Engineer: The target is a DUF1697 domain-containing protein from Hyphomicrobiales.

Target sequence: MSDRGKVFVALFSGINVGGNRIVKMAELRAFFGELGFPGVATYVQSGNAVFWSRKGDAASLTKQLEAAFEKKWGFHSRIMVRDLDWFERLVKENPYPDVAGEPKKLHAYVLECEPTAEEITRLAEKCIGPESFEIRGDVLYLHAPDGLGKSVFANLIPRTLKVPGTARNWRTVLTLLEMAGQVSATELGPPTLPERVSSQKSVLRGKRSV

Starting minibinder: MRFSSFKGGNFTPEQNEARKVYFRIIVMIFVRAWAKKNGHPPNAREQEEVKAEVRKFLAAYGIDYDELLKLAEQ

In silico complex, binder last:
């Protein structure tokens, strides 16, 4: 089932913010290499890493990465780990695809878990400006027509939901998905090939004799 | 939606680049979904099934498939 591994994306929270919690991307890539992920690709200073792992699932990788990160840098960063299939659903289920031409005005908040209906209602009551949002499972999609930095509503999201999460603009989301597809093609073959369930090497021996 | 980066005629070069990236990624998603369902990549004939699904998906949001295809081919 997963004997060939999966491609994952790790989203680091709160690094390289305002000259604090400094993590150089070259050091982040080395960190992944030390943990057994030497083919890692990183994107921008907010801490996004695309990697292939032969073993583990998102939850176990999260625990591993958070523990090792804190040991190396001396502070905690919450790390949202999601696989390629999850990122494909994130993009496909975007309720604002007509805003994708302005990707800096659309943000995905990757949440640790789905918020409660009561939290969502409280957030909707506070959404009185030009912003719109929708929540689909563990994702909050925010359209901020004036940009995230000027959005009073965006500042209310973490205080209202009480669910930990991290935000990425849509340009970053799309770039990470494209990178994850490229890593998948490199490590697992073309993205259109199904993963084989069998762990037997004999299947490949028969095919290689041709 | 109050603003549509996919409606109307005049898009900036930056907006057009974002539209091309979006289109390419949506197509990739649908191709991968088709391949997972069918156990193999789509051939030329089967690609028409994928195109039909992408067209239907985009149309639900008022987005013209042929416009994006023409843009992406530039």
């Amino acid at each position: 089932m997963s004997d060939r591994g999966k491609v994952f994306v790790a989203l680091f929270s709160g690094i390289n913010v305002g000259g604090n919690r400094i993590v150089k991307m070259a050091e982040l890539r080395a960190f992944f290499g030390e943990l057994g992920f030497p083919g890692v690709a990183t994107y921008v200073q907010s801490g996004n890493a695309v990697f292939w792992s032969r073993k583990g699932d998102a939850a176990s990788l999260t625990k591993q990465l958070e523990a090792a990160f804190e040991k190396k840098w001396g502070f905690h960063s919450r790390i949202m780990v999601r696989d390629l299939d999850w990122f494909e659903r994130l993009v496909k289920e975007n309720p604002y695809p007509d805003v994708a031409g302005e990707p800096k005005k659309l943000h995905a908040y990757v949440l640790e878990c789905e918020p409660t209906a009561e939290e969502i209602t409280r957030l909707a009551e506070k959404c009185i400006g030009p912003e719109s949002f929708e929540i689909r499972g563990d994702v909050l999609y925010l359209h901020a027509p004036d940009g995230l930095g000027k959005s009073v509503f965006a500042n209310l999201i973490p205080r209202t939901l009480k669910v930990p999460g991290t935000a990425r603009n849509w340009r970053t989301v799309l770039t990470l998905l494209e990178m994850a597809g490229q890593v998948s093609a490199t490590e697992l073959g073309p993205p259109t090939l199904p993963e084989r369930v069998s762990s037997q090497k004999s299947v490949l021996r028969g095919k290689r004799s041709v | 939606m109050r603003f549509s980066s996919f409606k109307g005629g005049n898009f900036t070069p930056e907006q057009n680049e974002a539209r091309k990236v979006y289109f390419r990624i949506i197509v990739m998603i649908f191709v991968r979904a088709w391949a997972k369902k069918n156990g193999h990549p789509p051939n030329a004939r089967e690609q028409e099934e994928v195109k039909a699904e992408v067209r239907k998906f985009l149309a639900a949001y008022g987005i013209d498939y042929d416009e994006l295809l023409k843009l992406a081919e530039q």

Analyst: Every structure and binding outcome here is a computed prediction rather than a measurement.

Engineer: Is the p.Ile25Val mutant a weaker or stronger partner for the target?

Analyst: Much stronger, the prediction says, so it becomes the baseline. In the binder's first helix, Ile25 rests against target Leu174 and Leu177. Valine, one carbon smaller, keeps both and adds target Glu178. Binder Ser5, Tyr22 and Met28 also pick up target Val99, Leu174 and Gly181, respectively, while binder Ile63 leaves target Pro97. The smaller side chain may let the helix settle more snugly.

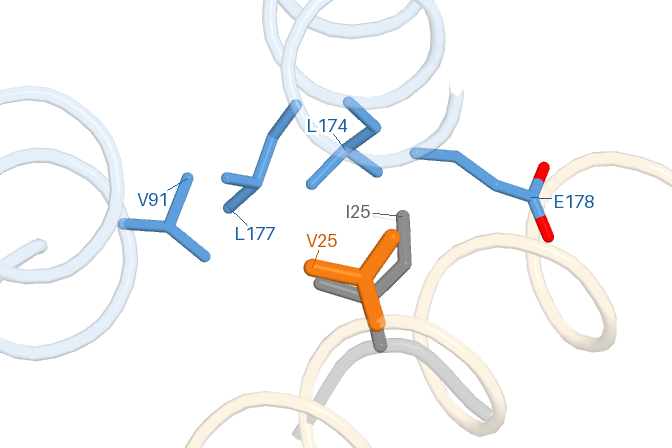
The p.Ile25Val change, with the old side chain gray, the new one orange, and target Val91, Leu174, Leu177 and Glu178 blue. Only one of the repeated predictions is pictured each time, with dashes for its possible hydrogen bonds; the text follows the consensus of the predictions, so the two can differ.

Engineer: Would ordering p.Phe57Ile give me a better binder than I have now?

Analyst: No, a far worse one is predicted. Phe57, in the binder's second helix, lies against target Lys92. Isoleucine finds no lasting contact, and the binder shifts. A broad aromatic ring probably covers the hydrocarbon part of that lysine in a way the shorter, branched side chain cannot. Phe57 stays.

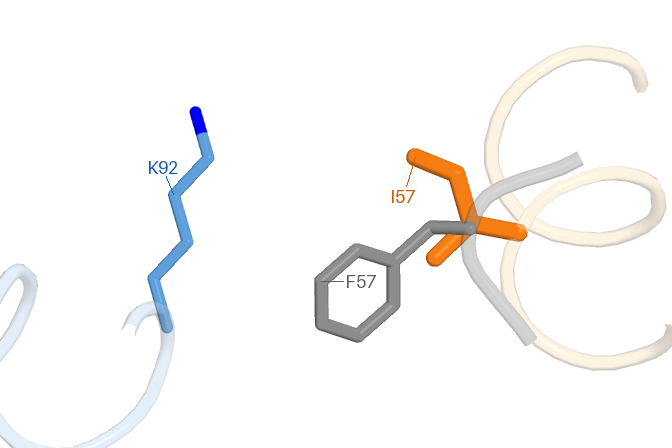
The p.Phe57Ile change beside target Lys92.

Engineer: What happens to binding when the binder carries p.Arg24His?

Analyst: Predicted binding deteriorates sharply, so the baseline stands. Arg24 in the binder's first helix forms a salt bridge with target Glu178, which histidine only grazes. The binder shifts, and its Val25 loses target Leu174. Histidine is shorter and mostly uncharged at neutral pH, so it likely lacks both the reach and the charge for this pairing.

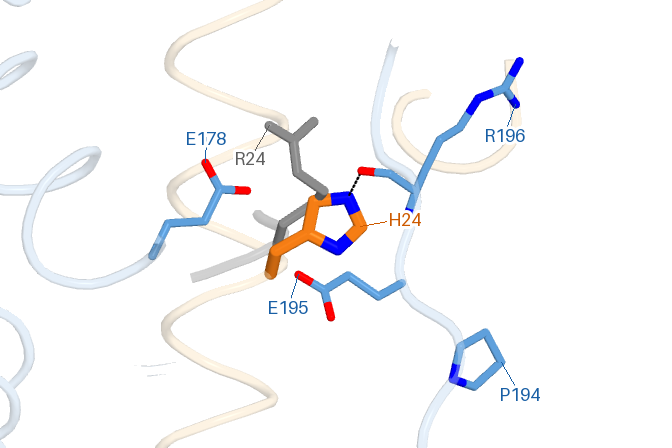
The p.Arg24His change with target Glu178, Pro194, Glu195 and Arg196.

Engineer: How does p.Ala18Ile look for binding?

Analyst: Promising: modelled binding improves, and the change joins the baseline. Ala18, in the binder's first helix, touches target Gly101 and Pro103. Isoleucine keeps Pro103 and trades Gly101 for target Arg171, plausibly filling space that alanine leaves empty. Binder Arg32 also gains a salt bridge to target Asp85. The improvement comes even though binder Arg2 loses its bridge to target Asp98, and binder Ser5 leaves target Val99 and Gly101.

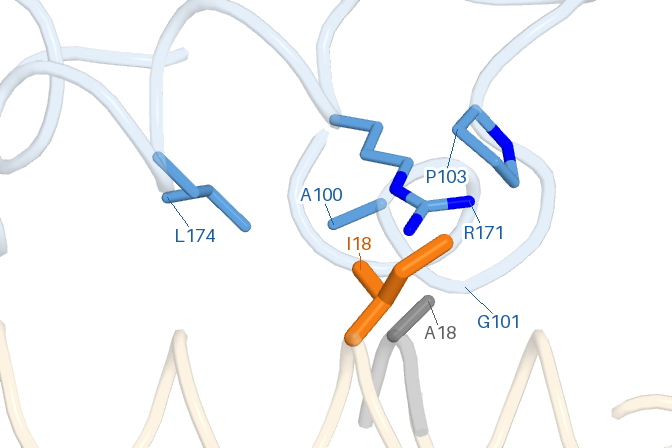
The p.Ala18Ile change among target Gly101, Pro103 and Arg171.

Engineer: Is binding diminished in the p.Arg32Asn + p.Pro41Glu mutant?

Analyst: Yes, greatly diminished in the prediction, and neither change is kept. In the baseline, the binder's first-helix Arg32 lies against target Leu84, Glu88 and Pro191 and forms salt bridges with Asp85 and Glu88. Binder Pro41, in a loop, touches target Thr192. The mutant cannot be placed reliably, so its contacts are unknown. Losing a positive charge beside an acidic patch could hurt, as could replacing a rigid proline, but the effects cannot be separated.

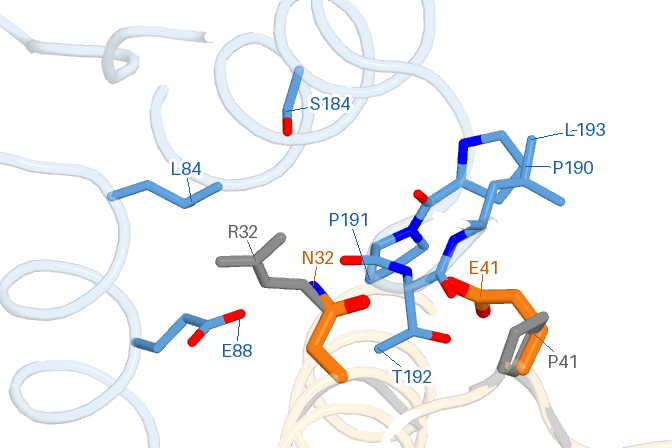
The p.Arg32Asn + p.Pro41Glu mutant laid onto the baseline's pose, near target Leu84, Glu88, Pro191 and Thr192.

Engineer: Does p.Arg24Met make a weaker or stronger partner?

Analyst: Much weaker, by prediction, so Arg24 stays. Methionine gives up the salt bridge to target Glu178 and holds no stable contact in its place. The bridge from binder Glu14 to target Arg171 disappears too. Since methionine is long but neutral, and histidine also fares badly, positive charge seems to be what this position needs.

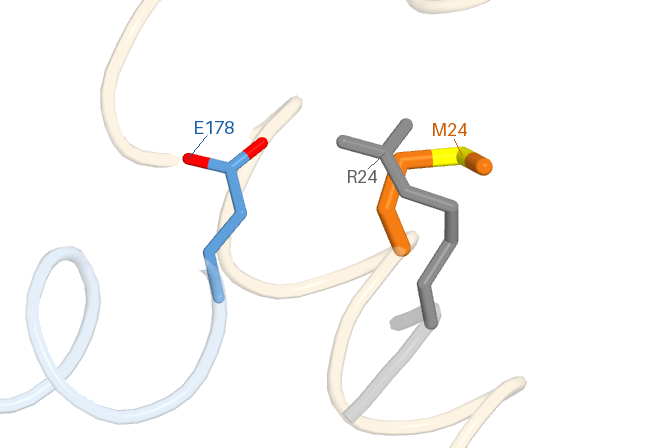
The p.Arg24Met change beside target Glu178.

Engineer: Would p.Tyr22Ala give me a better binder?

Analyst: No, it is expected to be far worse, and the baseline is unchanged. Tyr22 in the binder's first helix leans on target Leu174. With alanine, no trustworthy arrangement of the complex emerges. Removing the ring may leave a hollow at the interface or deprive the binder's own fold of support.

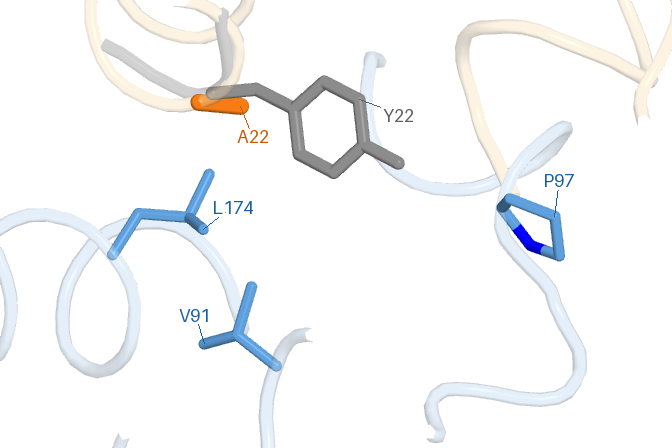
The p.Tyr22Ala mutant laid onto the baseline's pose, with target Val91, Pro97 and Leu174.

Engineer: What happens to binding with p.Arg32Tyr?

Analyst: Computed binding falls steeply, so Arg32 is retained. The mutant has no dependable placement from which to read contacts. Tyrosine offers bulk, but cannot reproduce arginine's salt bridges to target Asp85 and Glu88, which is the likely problem. Here, replacing binder Arg32 is damaging even with Pro41 intact.

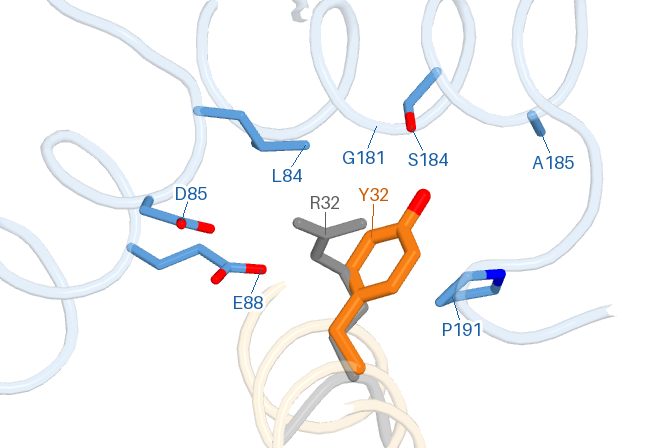
The p.Arg32Tyr mutant laid onto the baseline's pose, near target Leu84, Asp85, Glu88 and Pro191.

Engineer: How does p.Tyr22Phe + p.Arg45Lys look?

Analyst: Poor; predicted binding deteriorates badly, and both changes are dropped. Binder Phe22 keeps tyrosine's contact with target Leu174 and adds Ala100, while binder Gln15 gains a hydrogen bond to target Glu102. Position 45, in the binder's second helix, has no persistent target contact with either side chain. These contacts don't explain the loss. The tyrosine hydroxyl may matter, but neither change can be blamed alone.

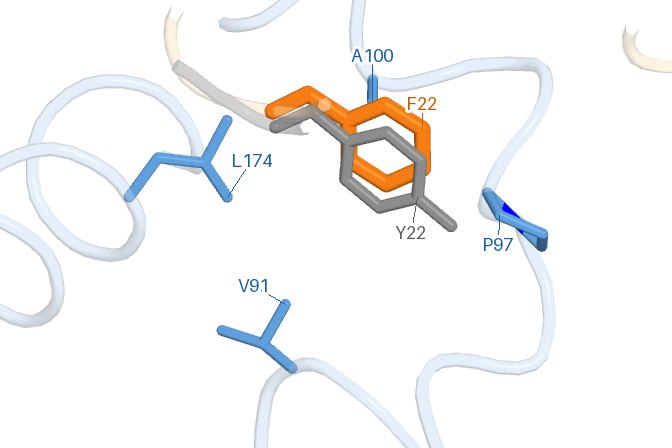
The p.Tyr22Phe change with target Val91, Pro97, Ala100 and Leu174.

Engineer: Is binding diminished with p.Val21Leu + p.Tyr61Gln?

Analyst: No, it is predicted to be enhanced, and both changes enter the baseline. In the binder's first helix, Leu21 touches target Leu174 and Glu178, as valine does. In its second helix, Gln61 takes over tyrosine's contact with target Pro97. Binder Arg32 gains a hydrogen bond to target Ser184, and binder Ile29 loses target Lys92. Leucine's extra reach may improve the fit, though the credit belongs to the pair.

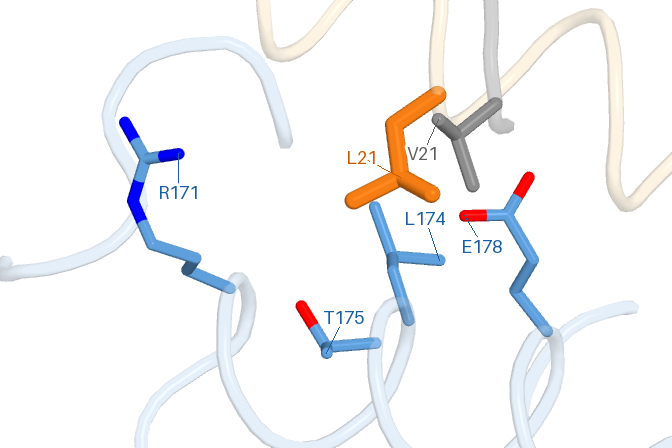
The p.Val21Leu change with target Arg171, Leu174, Thr175 and Glu178.

Engineer: Is p.Leu21Tyr + p.Gln61Phe a weaker or stronger partner?

Analyst: Weaker, it appears from the model, so the baseline holds. The binder sits differently, with its Tyr21 losing leucine's hold on target Leu174 and Glu178, and its Phe61 losing glutamine's on target Pro97. Neither finds another steady partner. Tyrosine may be too bulky at position 21, but either change could be responsible.

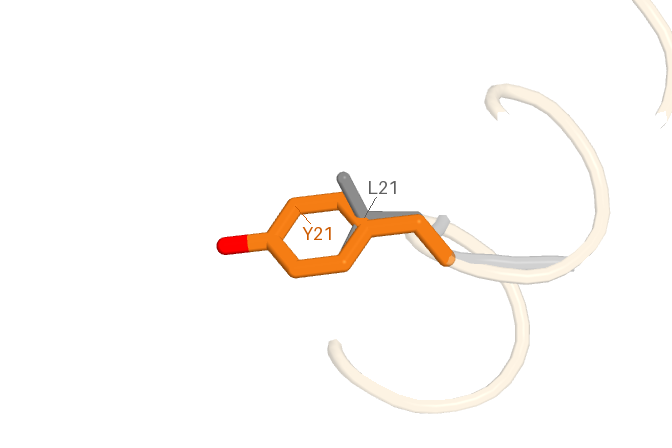
The p.Leu21Tyr change, with the old binder laid onto the new pose and no target residue close enough to draw.

Engineer: Would ordering p.Arg2Lys + p.Ile18Val get me a better binder?

Analyst: No, a roughly equivalent one is predicted, and neither change is adopted. Binder Val18 touches target Pro103 and Arg171 just as isoleucine does, suggesting that either branched side chain can serve. At position 2, in the binder's opening loop, neither arginine nor lysine engages the target consistently.

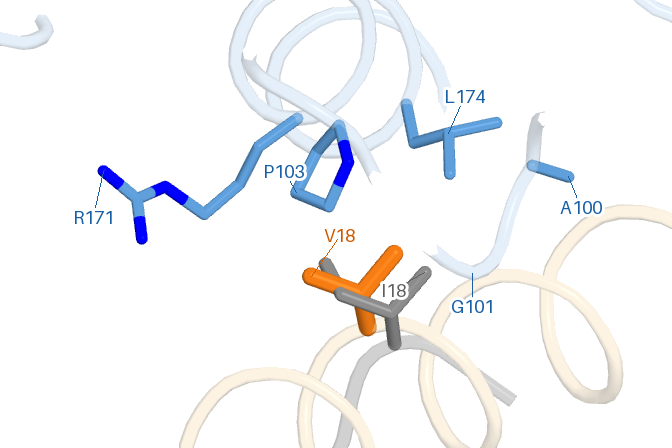
The p.Ile18Val change near target Pro103, Arg171 and Leu174.

Engineer: What happens when the binder carries p.Arg2Lys alone?

Analyst: Modelled binding stays about level, so Arg2 remains. Lysine just brushes target Asp98, where the baseline's arginine has no regular contact. The binder shifts and its Arg32 loses the hydrogen bond to target Ser184, which suggests that this bond is dispensable.

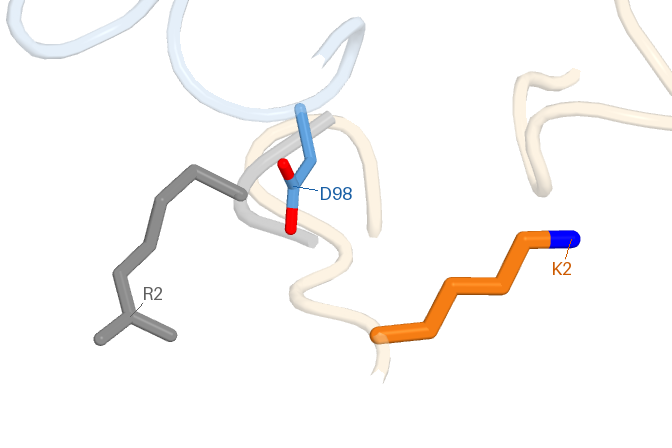
The p.Arg2Lys change near target Asp98, with the old binder laid onto the new pose.

Engineer: How does p.Ser4Pro look for binding?

Analyst: Unremarkable, with predicted binding essentially unchanged. Ser4 in the binder's opening loop has no settled target contact, and proline only skims target Asp98. Proline restricts the backbone, but this position seems too peripheral for that to matter. The baseline keeps serine.

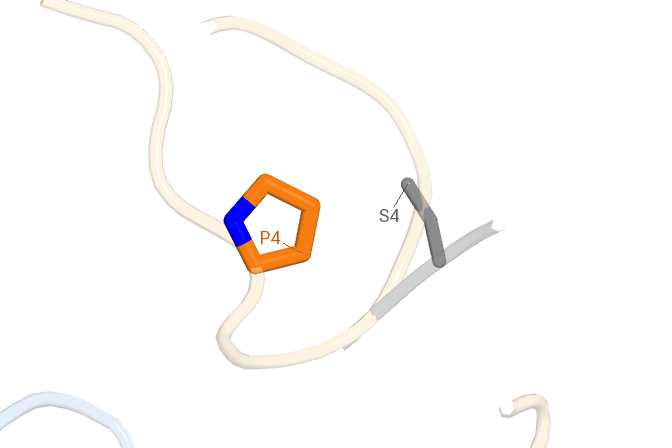
The p.Ser4Pro change, with the old binder laid onto the new pose and no target residue near enough to show.

Engineer: Is binding diminished in p.Ile18Ala + p.Glu73Leu?

Analyst: Yes, the prediction has it diminished, and the pair is set aside. Binder Ala18 keeps target Pro103 but swaps Arg171 for Gly101. Position 73, in the binder's third helix, makes no sustained target contact either way. Alanine is the likelier cause, since it undoes the earlier favorable change, though a contribution from Leu73 is possible.

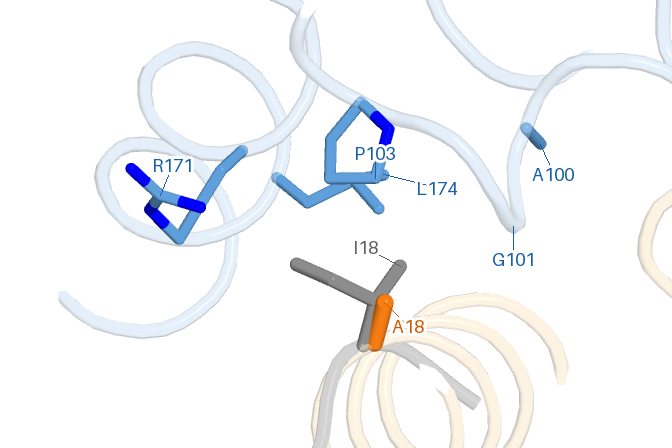
The p.Ile18Ala change among target Gly101, Pro103 and Arg171.

Engineer: Is p.Gln61Lys a weaker or stronger partner?

Analyst: Apparently neither, as computed, so Gln61 stays. Lysine keeps the contact with target Pro97 and adds a hydrogen bond to the backbone of target Asn94. The binder shifts: its Phe6 meets target Asp98 and Ala100, its Gln15 hydrogen-bonds to the backbone of target Gly101, and its Pro41 leaves target Pro190. Added contacts need not mean better predicted binding.

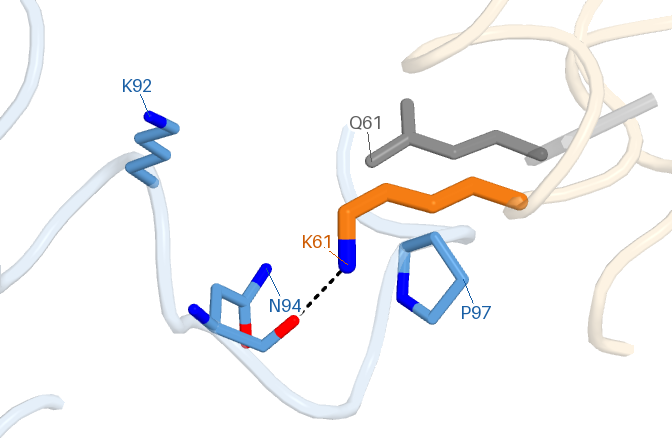
The p.Gln61Lys change with target Lys92, Asn94 and Pro97.

Engineer: Which design comes out best overall?

Analyst: The one carrying p.Ala18Ile + p.Val21Leu + p.Ile25Val + p.Tyr61Gln. It is predicted to bind far better than the start, and its interface is modelled with confidence.

Its sequence: MRFSSFKGGNFTPEQNEIRKLYFRVIVMIFVRAWAKKNGHPPNAREQEEVKAEVRKFLAAQGIDYDELLKLAEQ

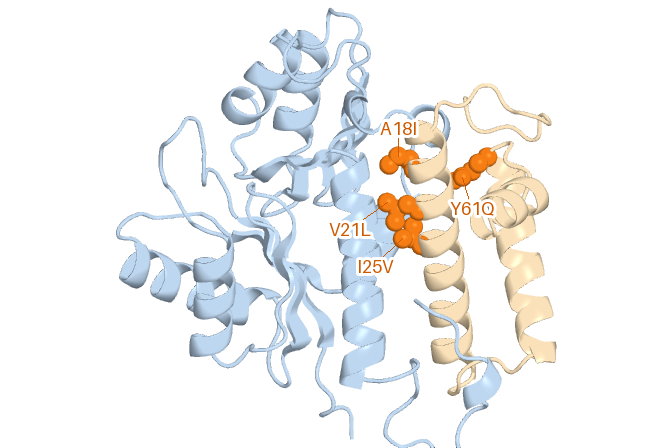
The whole final complex, with the target pale blue, the binder pale orange and the side chains that differ from the start as orange spheres.

Engineer: What does this target want from a binder?

Analyst: The predictions favor a helix that combines a closely fitted hydrophobic face with long, positively charged side chains. Binder Arg24 pairs with target Glu178, while binder Arg32 and Lys36 pair with target Asp85 and Glu88.

On the hydrophobic face, they favor isoleucine or valine at binder position 18, against target Pro103 and Arg171, and valine over isoleucine at 25, against target Leu177 and Glu178. Binder Leu21 and Tyr22 cover target Leu174, although leucine's benefit is seen only together with Gln61. Binder Met28 and Ile29 meet target Leu177, and the rings of binder Phe30 and Phe57 meet target Lys92. Binder positions 28, 29, 30 and 36 are never varied, so their roles rest on contacts alone. Position 61 accepts glutamine or lysine beside target Pro97, and binder positions 2 and 4 tolerate the changes tried.

The predictions argue against neutral replacements for binder Arg24 or Arg32, stripping the ring from Tyr22 or Phe57, and alanine at 18. Phenylalanine at 22 and tyrosine at 21 also warrant caution, though each appears only alongside another change.